# An antibody Fv against an N5-glutamine methyltransferase family protein

A glutamate stands among leucines and prolines on the surface of the target, an N5-glutamine methyltransferase family protein from Actinotignum schaalii. The site around it takes in strands, loops and a helix. All structures and binding outcomes here come from computation, and none has been measured.

Target sequence: PPPPPPPPPPPPPPAPPPPPPPPQQAGPLVLDLGTGSGAIALSIATEVPAARVIGVDTDPRALQLAATNNARYGSPVTFLHHDVAEPLPELDHAVSVVVANPPYIPPDTPVCAEVRADPARALWGGGADGLDLPRLFVARAAQLLRDGGILVLEHAETQSAPLREYARSVGFTRVATGRDLAGRERFLEAEYGHM

Starting Fv: VH: EVQLLESGGGLVQPGGSLRLSCAASGFTFSYYAMSWVRQAPGKGLEWVSAINGGGGSTYYADSVKGRFTISRDNSKNTLYLQMNSLRAEDTAVYYCVKELGFGGGDDDSDRLSWGRGTTVTVSS VL: QSVLTQPPSVSEAPGQRVTIACSGSSSKLRGTLVSWYQQLPGKAPTLLIYYGSKRPSGVSDRFSGSKSGTSASLAISGLQSEDEADYYCAALDLRTGTYVFGGGTKVTVL

Modelled complex:
Amino acid sequence: PPPPPPPPPPPPPPAPPPPPPPPQQAGPLVLDLGTGSGAIALSIATEVPAARVIGVDTDPRALQLAATNNARYGSPVTFLHHDVAEPLPELDHAVSVVVANPPYIPPDTPVCAEVRADPARALWGGGADGLDLPRLFVARAAQLLRDGGILVLEHAETQSAPLREYARSVGFTRVATGRDLAGRERFLEAEYGHM
Amino acid sequence: EVQLLESGGGLVQPGGSLRLSCAASGFTFSYYAMSWVRQAPGKGLEWVSAINGGGGSTYYADSVKGRFTISRDNSKNTLYLQMNSLRAEDTAVYYCVKELGFGGGDDDSDRLSWGRGTTVTVSS
Amino acid sequence: QSVLTQPPSVSEAPGQRVTIACSGSSSKLRGTLVSWYQQLPGKAPTLLIYYGSKRPSGVSDRFSGSKSGTSASLAISGLQSEDEADYYCAALDLRTGTYVFGGGTKVTVL
């Protein structure tokens, strides 16, 4: 009978691992102030997968709903209990985009007496013109945004000019009003930092 | 009941590779971010890596960045950790962890969100 | 990379209260993103506290979390022998989405 074939040659040595990829540029950091159910934050995270999205609110019931919604989308958003009146120094001048929908109900809006006796923060924007909370959100955004970062803030249609003026006073440079589909002035759009 | 079962550990020489798997059941796997956490013998816990529910965002501790790759297959309810260029300091029990996470979710109490672990030993 | 500091051990008599501090090396620790884990001897860790102060279902109210600026703490009241374990804080880095554990605290019941 013929001799057995020679043993197969040894396998080649394993290829060296590929070099690590160059560091990827981090995607934009996006912050949703007053996130509520998380709808806006979740829309951003699903449409821009490279973004790191954080949503904040003071209402624990809203955050519980946001957490439930988050799970259905694969949990792309970090939700945080945070009062916008408080600083968030770990994010100072690091945020690419701030989206905000603060309370802006003017003081003359009809409300029941029980709700009126709670002057806080949930129903009125505050102050005589209803703008204390929207101004606080604008000021906080200015502290959080990087140079060239963008604020988009929803407001009542009567509030556009005072909010543009305030935004300019706290460091926003390209300040404009956006309109909804009905043509109503609804959004402050502003860029932070140098012109 | 949430169950996480790790596998793929073993003895490997420095410079070698291993792939860990974690089979998940008892919850909607694709809803939740998953993590790997390790514990060297007699030492504390060290977070290694995380991946979001959809698999599009991954995060790594500096000690493993560039050597380890986290991934998931949501059709098989399985989490993976590919470990390359292993070093002696990678010797540990590796735990699969369902995050209760900063991404939120249905957190109606989840007392079994950590697996039992699988042991990786890197030794010549 | 952030480092979380815990005392390596604490001891107290049964029925007493212990407090375990957790502080960040960069003083940028955010207490509302701190979680606490219990690891019994020979077991995998289990979650005690999340979001700084919330307890999952089934965790005794003897465990409480608190937060103050750049620090967080875990308190165990009514200390019992079954509380002998290692306890870890962990925190999220908001900018990067990465996590870090503290070095752990061994609780001994005297």

Numbering runs sequentially along each chain. Binder residues are marked VH or VL.

That glutamate is target E90, and it begins in a salt bridge with VL R30. VL L94 rests against target I54, E90 and L91, while VL L33 covers target L80. Across the site, VH Y31 lies on target A71 and R72, and VH G53 and F102 form backbone hydrogen bonds with target G74 and F79, respectively. Each variant is built on the current lead and compared with it.

## The rim and the leucine patch

The first variant combines VH A33E with VL D93I, and predicted binding is improved. VH A33 grazes target S75, whereas the glutamate has no lasting contact. VL position 93 only brushes target R52 with either side chain. These contacts do not explain the gain. Both edits enter the current lead.

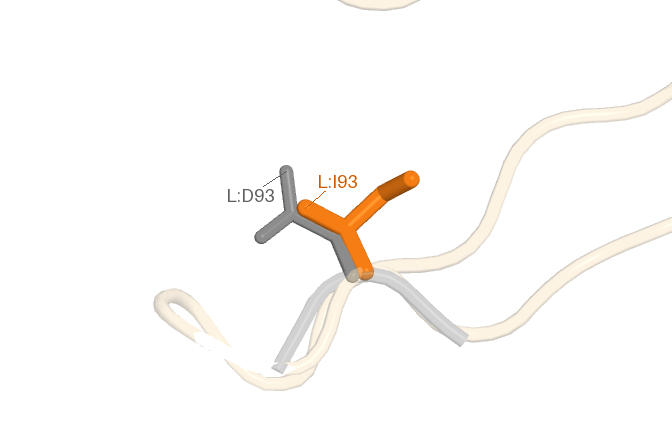
VL D93I has no target residue near enough to draw; close-ups show old side chains in gray, new ones in orange and target residues in blue. Only one of the repeated predictions is pictured each time, with dashes for its possible hydrogen bonds; the discussion ignores those that don't recur across predictions.

VH N52R with VL L94A is predicted to be very harmful. The model cannot place this variant reliably, so its new contacts are unknown. VH N52 only skims target G74 to P76, but VL L94 sits against target I54, L80, E90 and L91. Alanine probably leaves this largely nonpolar patch uncovered, although the bulky arginine could also be responsible.

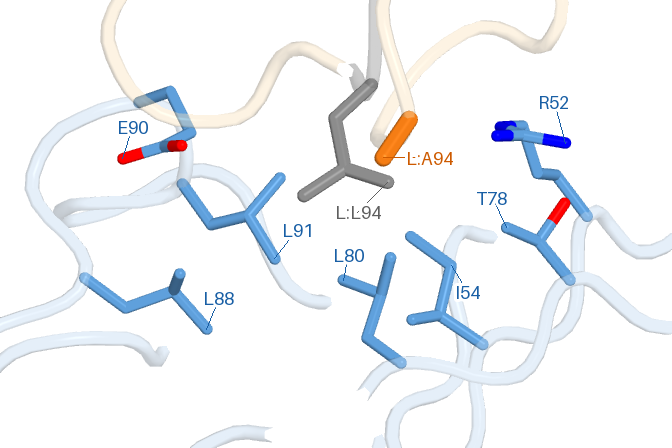
VL L94A is laid onto the earlier pose beside target I54, L80, E90 and L91.

## The helix and its adjoining loop

With VH Y31N and G104K, computed binding goes down sharply, and no dependable pose emerges. In the current lead, VH Y31 lies on target A71 and R72, and its backbone bonds to target S75. Asparagine offers much less surface than an aromatic ring. VH G104 has no regular contact, but lysine adds charge and restricts the loop, so either edit may matter.

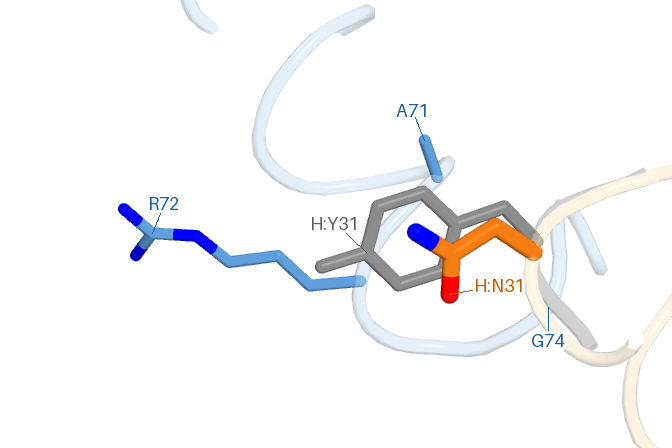
VH Y31N is superimposed on the earlier pose near target A71, R72 and G74.

Predicted binding is greatly reduced by VH Y31H, G53N, F102L and G103I together. The complex is too uncertain to read. Histidine keeps a ring at VH 31, though a smaller, more polar one. VH G53 bonds backbone to backbone with target G74, a close approach that a side chain might obstruct. VH F102 and G103 make only glancing contacts in the current lead.

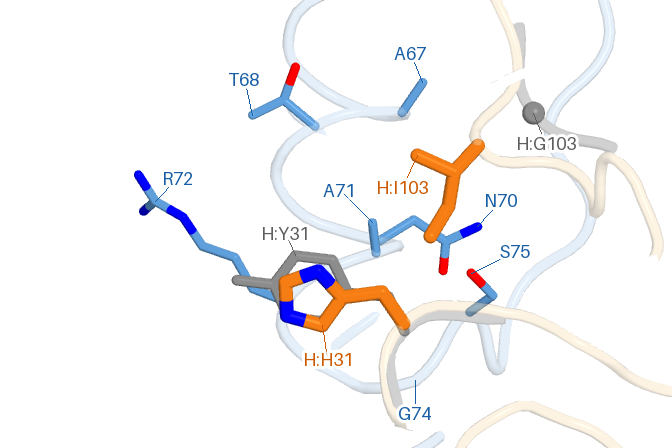
VH Y31H and G103I appear on the earlier pose with target A67, N70, A71 and R72.

The combination of VH Y31R, N52S, G53N and G104N is predicted to be strongly harmful, and its placement is unresolved. Arginine at VH 31 would bring positive charge beside target R72, while VH 53 again loses its glycine. Both are plausible liabilities, inseparable here from the edits at the weakly engaged VH 52 and unengaged VH 104.

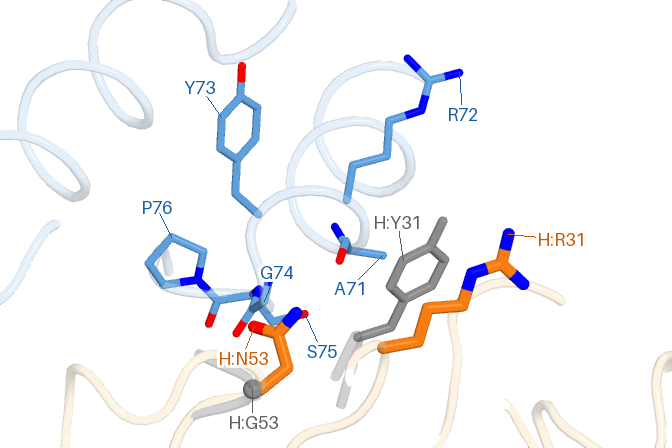
VH Y31R and G53N are set on the earlier pose alongside target A71, R72, G74 and S75.

## Loops around the strands

For VH G56L, G104D and G105A with VL G97A, computed binding goes down. Yet each new residue finds a partner where glycine had little or none. VH L56 meets target P49, VH D104 hydrogen-bonds to the backbone of target F79 and H81, VH A105 meets target L63, and VL A97 meets target R52. The added contacts do not account for the loss; replacing glycines may strain the loops.

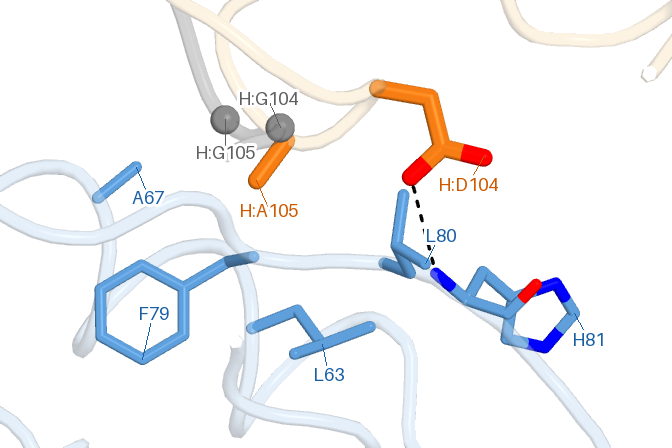
VH G104D and G105A are shown near target L63, F79 and H81, with the old binder laid onto the new pose.

Pairing VH S30E with VL G97S reduces predicted binding severely and leaves no trustworthy pose. The original residues only brush target G74 and R52, respectively, so their contacts say little about why. VL G97 may allow a turn that other residues disfavor.

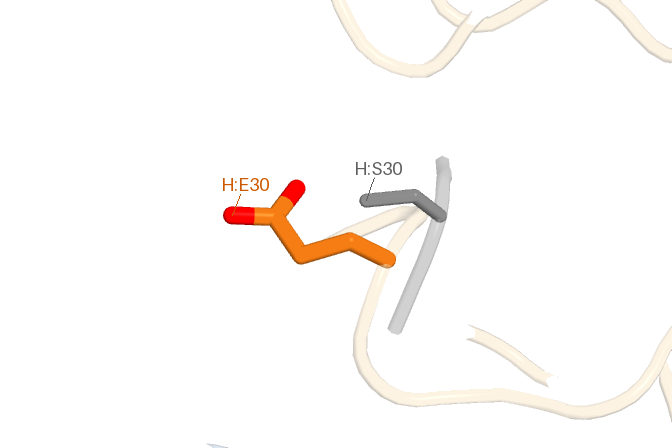
VH S30E is shown with no target residue within drawing distance.

VL L94F with R95P is predicted to be very harmful, and the binder has no well-defined position. VL L94 fits the leucine patch and bonds through its backbone to target R52. VL R95 bonds to the backbone of target E90 and touches target A94. Phenylalanine may fit the patch poorly, while proline constrains the loop and removes a backbone hydrogen-bond donor.

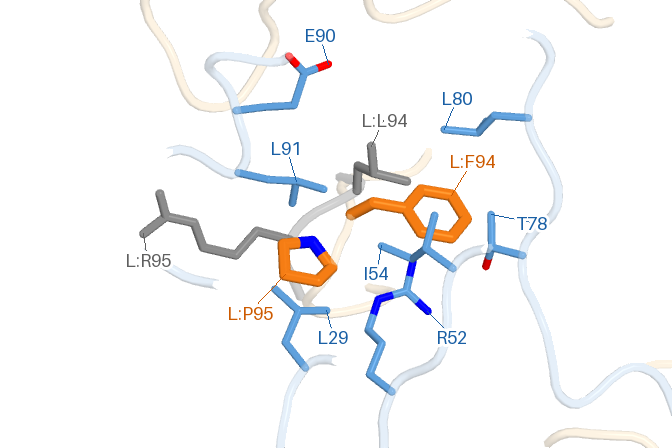
VL L94F and R95P are overlaid on the earlier pose by target R52, I54, L80, E90 and L91.

Computed binding drops steeply with VH G53T, Y59M and F102A plus VL L92I. No reliable structure results. Of the replaced residues, only VH G53 has a firm contact, its bond to target G74. Branched threonine could crowd that approach, though the other edits, which include removing aromatic rings, may contribute.

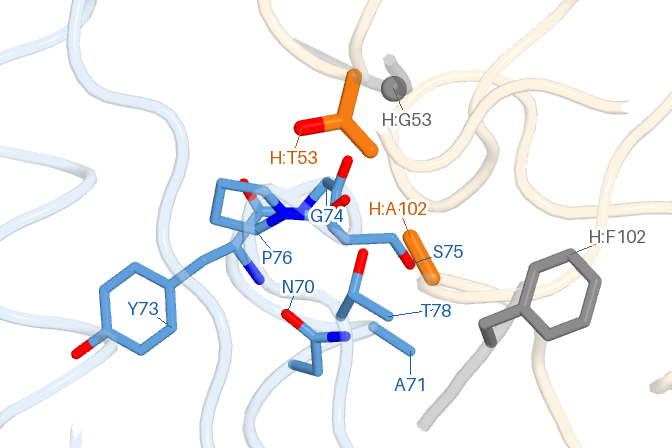
VH F102A and G53T are placed on the earlier pose near target N70, G74, S75 and T78.

## Contacts near the target arginines

VH Y31D with VL T96D leaves predicted binding much reduced and the pose undetermined. The aspartates might seem suited to target R72 and R52. However, VL T96 scarcely reaches target R52, and VH D31 gives up the ring that covers target A71 and R72. Nearby opposite charge may not repay lost packing and the cost of shedding water.

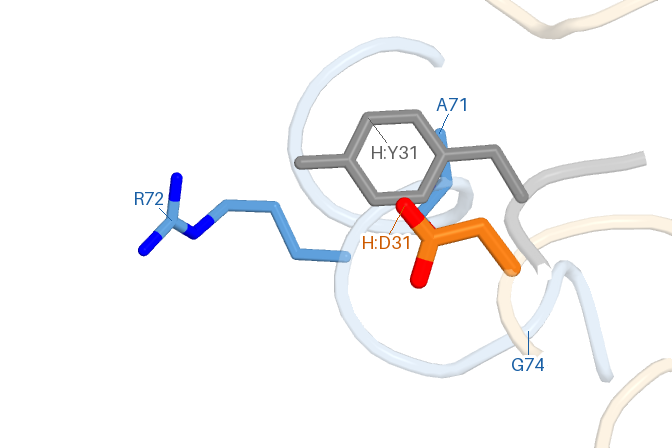
VH Y31D is shown with target A71, R72 and G74.

The set VL T32V, L33Q, K54M and R95L is predicted to be helpful. Where VL R95 bonded to target E90 and touched target A94, leucine packs against target L91 and makes backbone hydrogen bonds to target R52 and E90. VL Q33 keeps the contact with target L80 and adds a bond to the backbone of target H81. VL M54 reaches target P60, which lysine did not, while VL 32 remains unengaged.

The pose shifts as well. VH Y32 meets target A71, and VH G54 and VL K28 gain backbone bonds to target G74 and E90, respectively. The salt bridge from VL R30 disappears, suggesting that it is dispensable. No edit can be credited alone, and all four join the current lead.

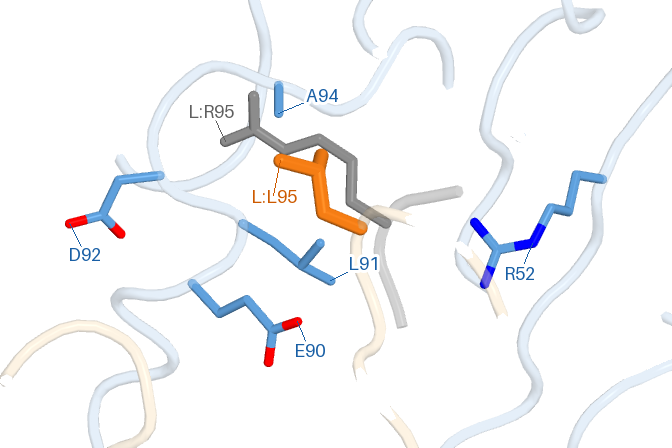
VL R95L is shown among target R52, E90, L91 and A94.

## The VL face

After VL Y51R and L95Y, computed binding goes far down. VL Y51 packs against target L63 and H81 and bonds to the latter, whereas arginine hardly reaches H81. VL Y95 touches target E90, L91 and A94 but lacks leucine's backbone bond to target R52. VH F102 gains target L63, while VH Y32, VL Y50 and VL M54 lose their contacts with target A71, Q64 and P60, respectively. The loss of a ring at VL 51, the extra bulk at VL 95, or both may unsettle the fit.

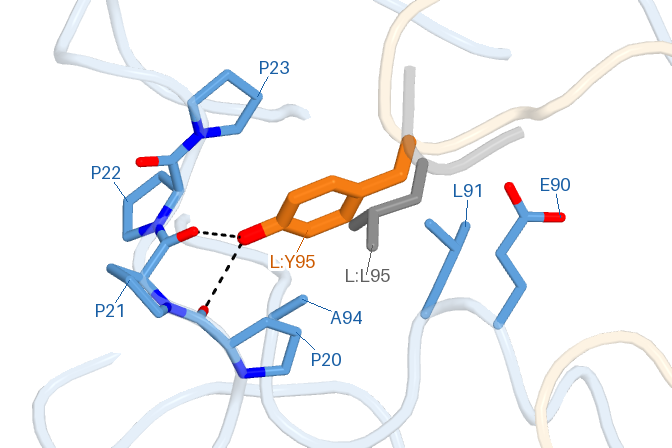
VL L95Y is shown beside target E90, L91, A94 and prolines P20 to P23.

Predicted binding is improved by VL G31L with Y99E. Neither new residue holds a steady contact, and of the old ones only VL G31 grazed the target, at H82. The effect is probably indirect: the pose moves, and VH F102 settles against target P60, L63 and H81, a surface suited to a nonpolar ring. VH Y32, VL Y50 and VL Y51 release target A71, Q64 and L63, respectively. Both edits pass into the current lead.

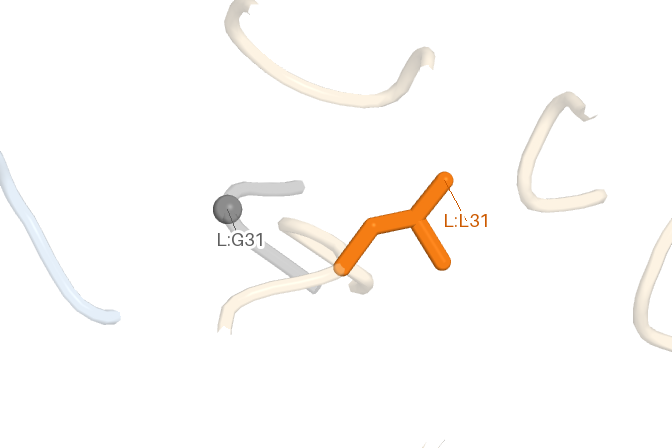
VL G31L is shown with the old binder laid onto the new pose and no target residue close enough to include.

VH G55R with VL L29S, R30G and Q33N is predicted to be harmful. VL N33 retains target L80 and adds bonds to the backbone of target F79 and H81. VL 29 and 30 lose their contacts with target E90 and P89, and VH 55 stays unengaged. As the pose shifts, VH F102 leaves target P60, L63 and H81, with VL Y51 and M54 taking over. The new hydrogen bonds apparently do not compensate for what is lost.

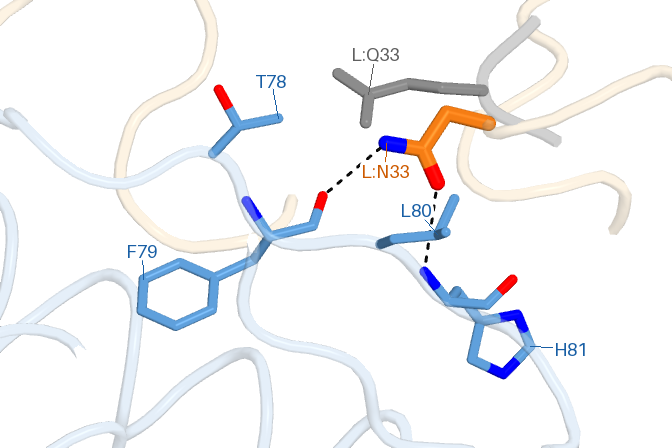
VL Q33N is shown next to target T78, F79, L80 and H81.

## What the predictions favor

The best design carries VH A33E and VL G31L, T32V, L33Q, K54M, D93I, R95L and Y99E. Its predicted binding is greatly improved over the start, and its interface is modelled with confidence.

Final Fv: VH: EVQLLESGGGLVQPGGSLRLSCAASGFTFSYYEMSWVRQAPGKGLEWVSAINGGGGSTYYADSVKGRFTISRDNSKNTLYLQMNSLRAEDTAVYYCVKELGFGGGDDDSDRLSWGRGTTVTVSS VL: QSVLTQPPSVSEAPGQRVTIACSGSSSKLRLVQVSWYQQLPGKAPTLLIYYGSMRPSGVSDRFSGSKSGTSASLAISGLQSEDEADYYCAALILLTGTEVFGGGTKVTVL

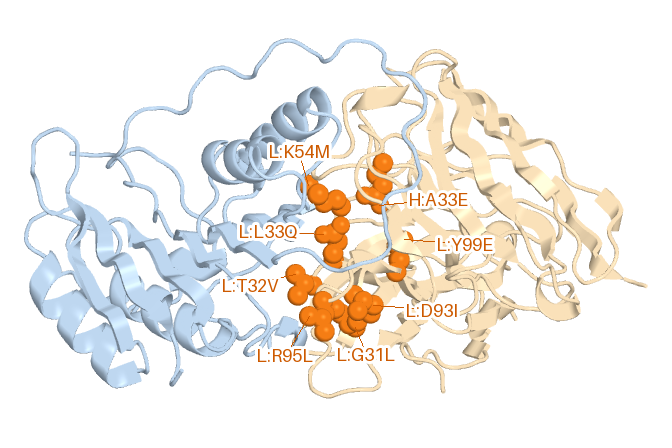
The final complex shows the target in pale blue, the binder in pale orange and the side chains changed from the start as orange spheres.

Because the edits come in groups, preferences at individual positions remain inferences. The predictions favor leucines at VL 94 and 95, packing around target L91 while their backbones bond to target R52 and E90. VL V32 and Q33 cover target L80, and VL K28 and R30 lay their long side chains against target P89. VL Y51 bonds to the backbone of target F79.

On VH, the predictions favor aromatic rings: Y31 on target A71 and R72, and F102 against target P60, L63, Q64 and H81. Glycines at VH 53 and 54 suit the close backbone approach to target G74.

They argue against smaller polar or charged replacements for VH Y31, a side chain at VH 53, shrinking or enlarging VL L94, and proline or tyrosine at VL 95. Added hydrogen bonds or complementary charges are not enough on their own; this target appears to prefer well-fitted nonpolar packing supported by backbone hydrogen bonds.